Side-chain changes in a nanobody against ribosomal protein L30

The nanobody covered a helical surface of 50S ribosomal protein L30 from Candidatus Woesearchaeota, where hydrophobic side chains lie among polar and charged ones. No affinity measurements back what follows; the structures and outcomes are all predictions.

Target: MADGEDQIAEIKKNLKEDKIVIGTKEVMRELQKGGLSKIFFASNPSAKTEGDISSYARVIGCPTEKLAIPNDELGTVCKKQFFISVVGIKK

Starting nanobody: QVQLQESGGGLVQPGGSLRLSCAASGDVDSIIILGWYRQSPGKQRELVATIFIAFGLSHVYSVKGRFTISRENAKNAWYLQMNSLKPEDTGVYYCHAVRSGDRESWGQGTQVTVSS

The predicted pose of the binder on its target:
Amino acid sequence: MADGEDQIAEIKKNLKEDKIVIGTKEVMRELQKGGLSKIFFASNPSAKTEGDISSYARVIGCPTEKLAIPNDELGTVCKKQFFISVVGIKK
Amino acid sequence: QVQLQESGGGLVQPGGSLRLSCAASGDVDSIIILGWYRQSPGKQRELVATIFIAFGLSHVYSVKGRFTISRENAKNAWYLQMNSLKPEDTGVYYCHAVRSGDRESWGQGTQVTVSS
Repeated sequence: MADGEDQIAEIKKNLKEDKIVIGTKEVMRELQKGGLSKIFFASNPSAKTEGDISSYARVIGCPTEKLAIPNDELGTVCKKQFFISVVGIKK
Repeated sequence: QVQLQESGGGLVQPGGSLRLSCAASGDVDSIIILGWYRQSPGKQRELVATIFIAFGLSHVYSVKGRFTISRENAKNAWYLQMNSLKPEDTGVYYCHAVRSGDRESWGQGTQVTVSS
């Protein structure tokens, strides 16, 4: 599969299992509790959002990955009517 | 740049307490993560406690319930209260800061020894 297709499939699987956390505030809330196994960024988050969340994730030991799709497409993947720059997968 | 200096380490008996202090100077306003790590003999440096300063909020994370991190509002000092100390807590304790842009700073370390 192309590199981004495995990532999207992982998101869709976890969305079906109600294990997706959407958005900066919710990701940070779960990250501080150690409750995330992985974080995905859209291809186009703000530099501050991507940079700061990546720093927090590194300190906690939560892996991050960047998707090839932009935040409007990630919103569609998550079945939302708004742009999504970051999601987390719950442990 | 941010400069960090630890103090408060020392020799303590099992069951005792210590309070470590970290003093920070320089560009402290850009700090987004405050923390403490430790390195025990023969082990890698490990996270002990951290405070995330994010999006108008402060969030506290501590690996051990016996240890509590706290800070000054100005981000120029933070502390590690260590209670019910055990011999396995022996090691060098480092204060740690990350500024926006993933720019890390470390103190030189302060020795904590828990022994009868």

Numbering is sequential along each chain, not by an antibody scheme. Initially, the binder's CDR1 lay against target D52, S55, Y56 and V59, CDR2 extended over M28, Q32 and Y56, and CDR3 reached D52, S55 and R58. Each variant was built on the best design so far, which I call the reference.

With F52->L + I53->V + E104->D, predicted affinity increased, and this variant became the reference. In CDR2, L52 kept target Q32, Y56 and I60 while trading V59 for M28, and V53 preserved a backbone hydrogen bond to Y56. In CDR3, the shorter D104 still formed a salt bridge with target R58. Binder H59 lost its hydrogen bond to Q32. This comparison alone could not assign the credit.

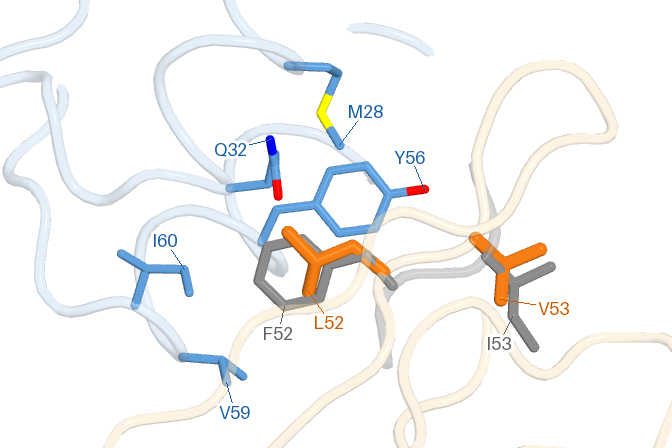
F52->L and I53->V beside target M28, Q32, Y56, V59 and I60, with old side chains gray, new ones orange and target residues blue. Each close-up shows one of several predicted models, with close polar atoms joined by dashes; the discussion ignores those that don't recur across predictions.

For D102->Y, computed binding deteriorated relative to the reference. This CDR3 aspartate had hydrogen-bonded to target S55 and paired with R58, whereas tyrosine found no lasting partner. Binder L52 also left target M28. Losing the charge beside the arginine probably mattered, and D102 stayed.

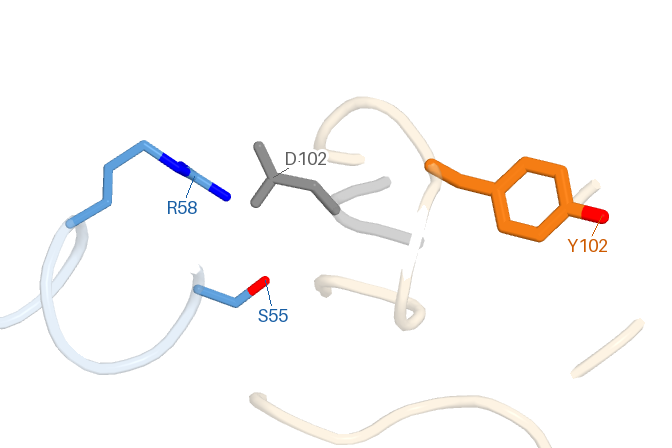
D102->Y with target S55 and R58.

The binder bearing I32->S + S100->H + D104->N was predicted to underperform the reference by a wide margin and was dropped. In CDR1, I32 had rested against target D52 and Y56, and in CDR3, S100 had hydrogen-bonded to D52. Their replacements only grazed D52, while neutral N104 lost R58. The binder shifted, with I33 and L47 leaving target V59 and T50 gaining hydrogen bonds to Q32 and Y56. No single change could be blamed.

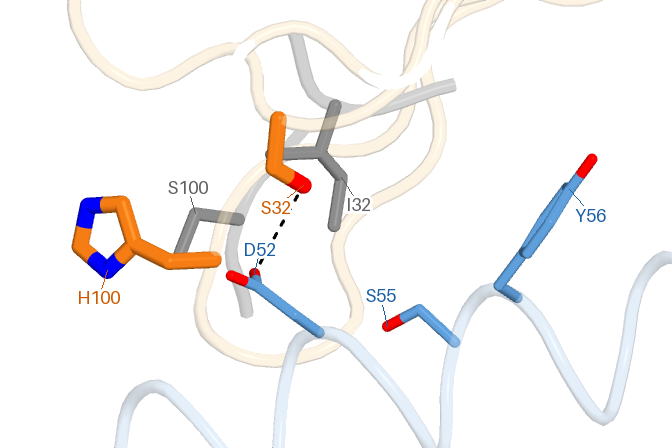
I32->S and S100->H with target D52, S55 and Y56.

The binder was altered by D104->E, and its modelled grip loosened greatly, so D104 stayed. Both acids formed a salt bridge with target R58, so the contacts don't explain the gap. Glutamate's extra methylene may have made the pairing less favorable. By undoing one of the first variant's changes alone, this suggested that aspartate had contributed to that gain.

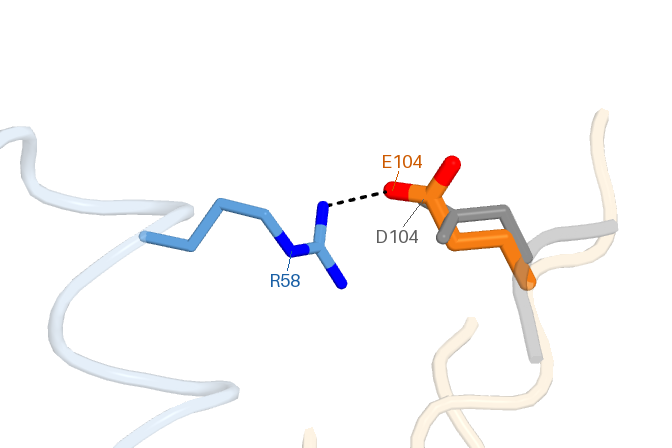
D104->E with target R58.

With D102->F, expected affinity fell sharply, and the reference stood. The ring settled against target G51 but could replace neither the hydrogen bond to S55 nor the salt bridge with R58. Elsewhere, backbone hydrogen bonds to target Y56 and Q32 appeared while some packing on V59 and M28 vanished. Apparently the new contacts were a poor trade for the acid.

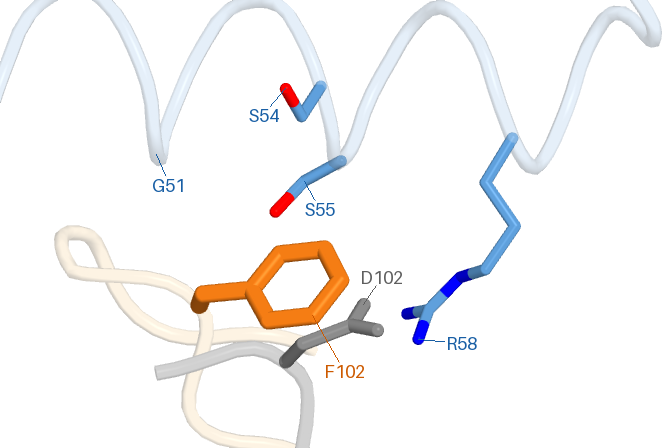
D102->F with target G51, S54, S55 and R58.

For I33->V, predicted binding declined against the reference, and I33 was kept. The smaller CDR1 residue still touched target Y56 and V59 but no longer reached S55. Binder T50 gained contact with V59 and H59 a hydrogen bond to Q32, yet isoleucine's extra carbon seemed to fill this spot better.

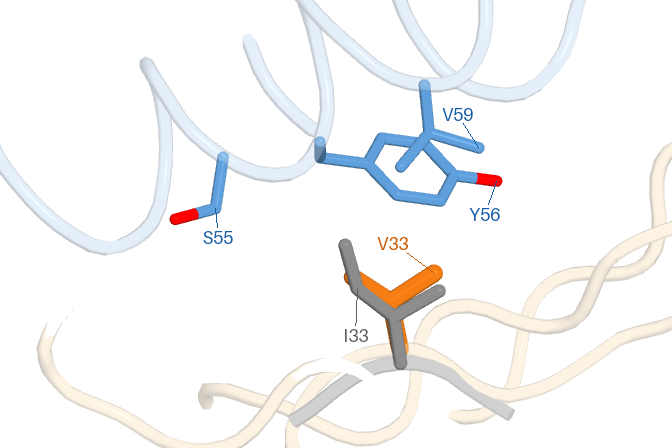
I33->V with target S55, Y56 and V59.

The binder bearing G56->N outperformed the reference in the prediction and replaced it. Neither residue at this CDR2 position made a stable contact with the target, so the effect was probably indirect, perhaps through a loop less flexible without glycine. Binder T50 and the backbone of L57 gained hydrogen bonds to target Q32. L57 also took over from L52 against target M28, while framework L47 left V59.

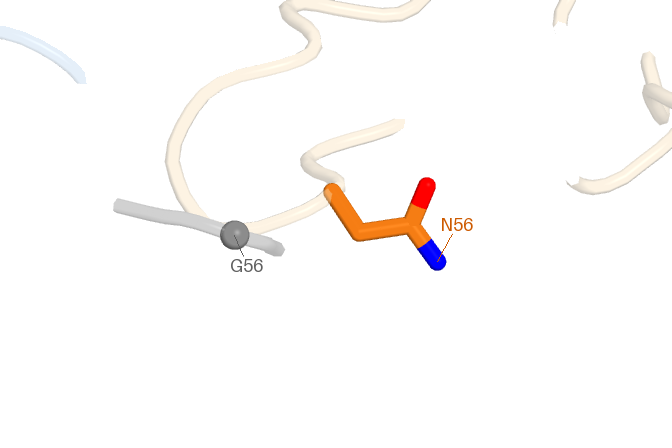
G56->N, with the old binder laid onto the new pose and no target residue near enough to draw.

The binder was altered by L52->R. Its predicted hold weakened greatly, and the change was discarded. Leucine had lain against target Q32 and Y56, whereas arginine met M28 and Y56 in a shifted pose. Binder I32 came away from target D52 and Y56, and T50 lost its bond to Q32. A long, charged side chain likely suited this largely hydrophobic patch poorly.

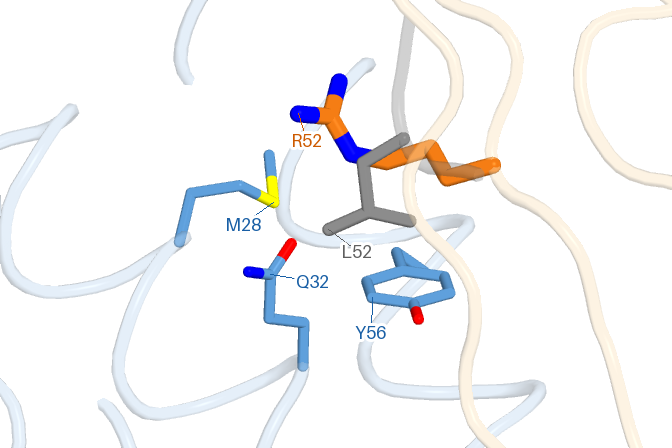
L52->R with target M28, Q32 and Y56.

With D102->S, computed affinity dropped steeply, so aspartate remained. Serine merely brushed target R58 and lacked the hydrogen bond to S55, and binder L57 slipped off M28. Since a small polar residue had now fared badly as well as the aromatics, missing charge looked a better explanation than excess bulk.

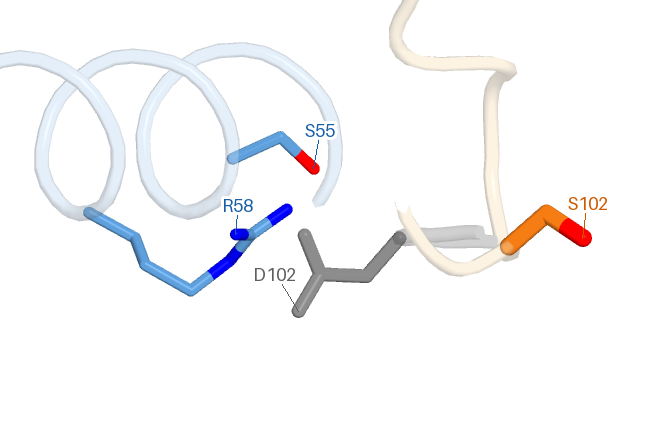
D102->S with target S55 and R58.

For F55->E, predicted binding was about unchanged, and the reference kept F55. This CDR2 ring had rested on target K25 and M28, while glutamate retained only M28, where binder L52 also replaced L57. The ring therefore seemed dispensable here, perhaps because glutamate's methylenes supplied enough packing.

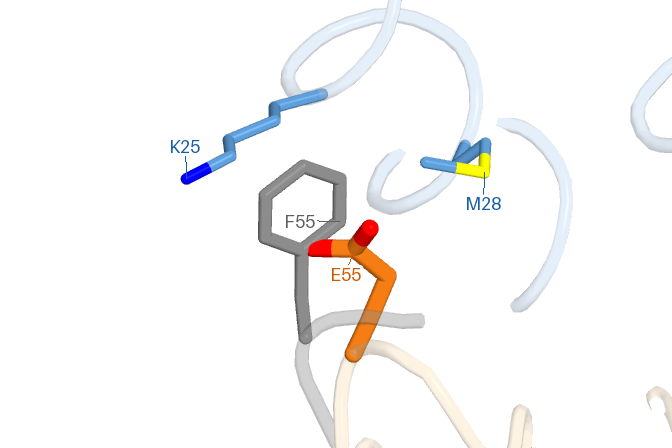
F55->E with target K25 and M28.

The binder bearing D104->N fell far short of the reference in modelled binding and was set aside. Asparagine is about the size of aspartate but neutral, and the salt bridge to target R58 disappeared. Binder I32 also lost Y56, and I33 lost V59. Together with the glutamate result, this implied that both charge and length mattered at position 104.

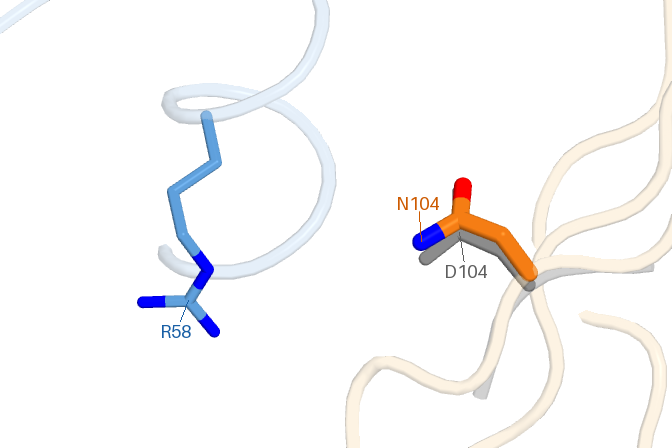
D104->N with target R58.

The binder was altered by F55->W, which loosened its computed grip, so F55 stayed. Tryptophan gave up target K25, kept M28, and reached T24, K48, T49 and D52, hydrogen-bonding to the last. Meanwhile, binder T50, L57 and Y61 all lost hydrogen bonds to target Q32. The larger ring may have won its contacts by pulling the loop away from more useful ones.

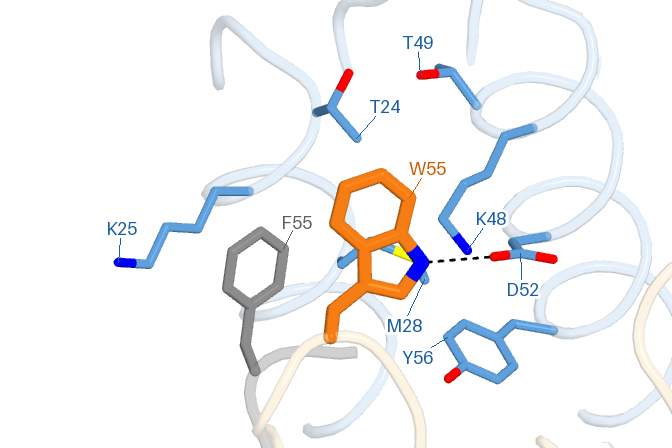
F55->W with target T24, K25, M28, K48, T49, D52 and Y56.

With L52->F, predicted affinity rose, and this variant became the reference. Phenylalanine kept leucine's contacts with target Q32 and Y56 and added M28, L31 and I60, plausibly filling the hydrophobic space between the helices better. This restored the starting residue, a reminder that a change carried within a successful group need not be the best choice later.

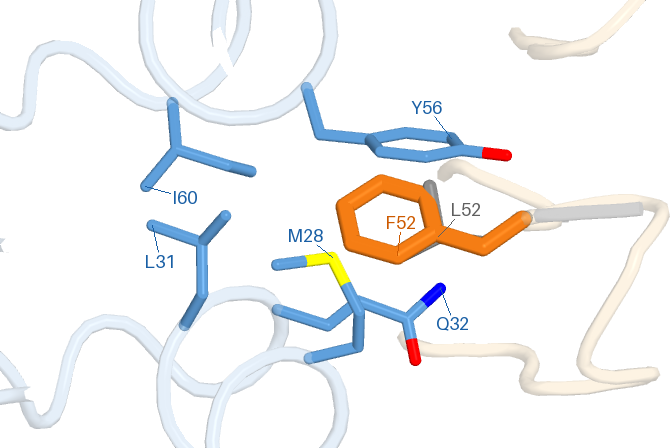
L52->F with target M28, L31, Q32, Y56 and I60.

For T50->V + F55->Y + L57->I, all in CDR2, modelled binding deteriorated severely, and the reference held. Valine lacks threonine's hydroxyl, and V50 lost the hydrogen bonds to target Q32. I57 only skimmed Q32, giving up its backbone bond and the packing on M28 and R29. Y55 hydrogen-bonded to target D52, as tryptophan had, and binder Y61 again lost its bond to Q32. Disruption around Q32 was a likely cause, though the changes were not separated.

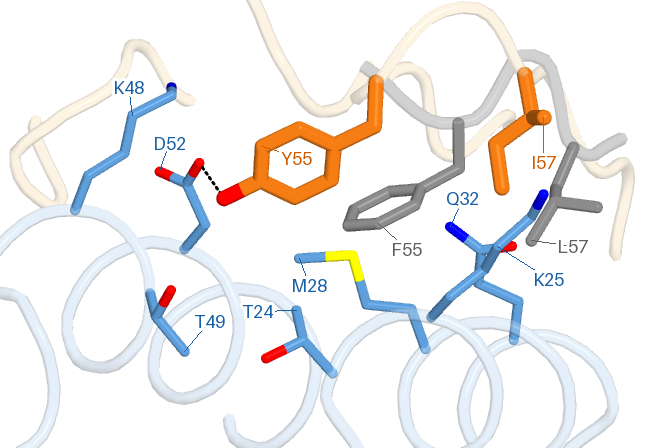
F55->Y and L57->I with target residues including M28, Q32, K48 and D52.

The binder bearing S58->D + D102->N + D104->E was predicted to do far worse than the reference and was not kept. Previously, the backbone of CDR2 S58 had bonded to target Q32, and both CDR3 acids had paired with R58. No reliable pose emerged, so the new contacts are unknown, although D104->E alone had already been costly.

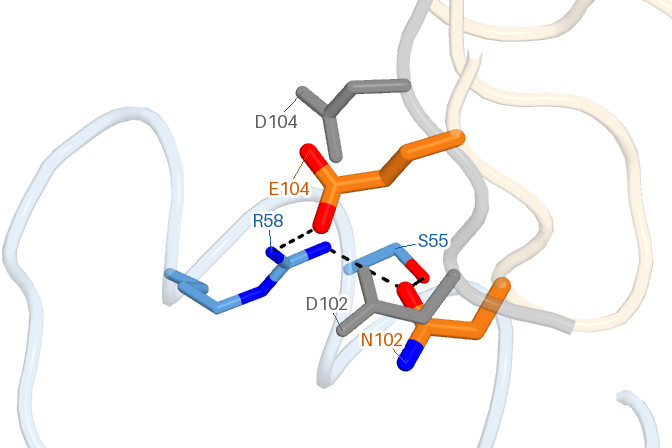
D102->N and D104->E with target S55 and R58.

The binder was altered by S58->G, and its expected grip slackened greatly, so serine stayed. The backbone hydrogen bond to target Q32 gave way to a glancing contact. Binder F52 also lost target L31, F55 lost K25, and L57 lost M28. Glycine can make the same backbone bond, so added loop flexibility was a plausible cause.

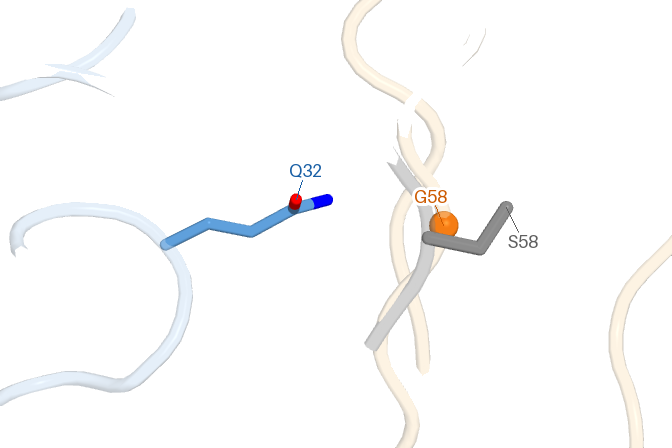
S58->G with target Q32.

The best design overall was the L52->F variant, which differed from the start by I53->V + G56->N + E104->D. It was predicted to bind far better than the starting nanobody, with a confidently modelled interface.

Final sequence: QVQLQESGGGLVQPGGSLRLSCAASGDVDSIIILGWYRQSPGKQRELVATIFVAFNLSHVYSVKGRFTISRENAKNAWYLQMNSLKPEDTGVYYCHAVRSGDRDSWGQGTQVTVSS

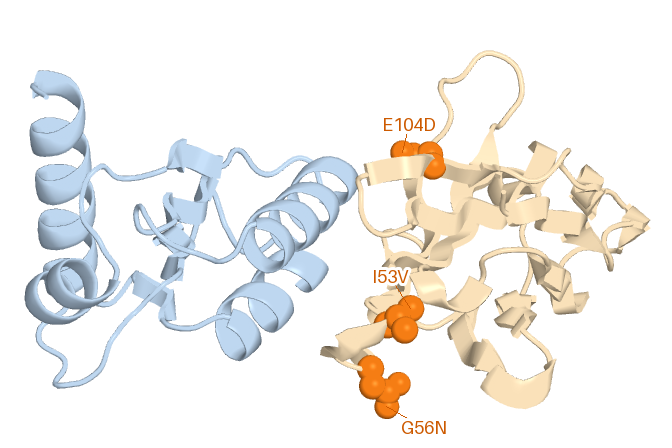
The final complex, with the target pale blue, the binder pale orange and side chains that differ from the start as orange spheres.

For this target, the predictions favored short acids at binder positions 102 and 104 facing target R58, with D102 also bonding to S55. They favored hydrophobic packing around target Y56 from binder I32, I33 and F52, the last spanning across to M28 and L31. They also favored a CDR2 arrangement in which T50, L57, S58 and framework Y61 hydrogen-bonded to target Q32, apparently helped indirectly by N56. Binder position 55 tolerated glutamate in place of phenylalanine, but tryptophan fared worse despite its broader contacts. The changes to avoid, by these predictions, were neutralizing either CDR3 acid facing R58, lengthening D104, trimming I33, and placing arginine at 52 or glycine at 58.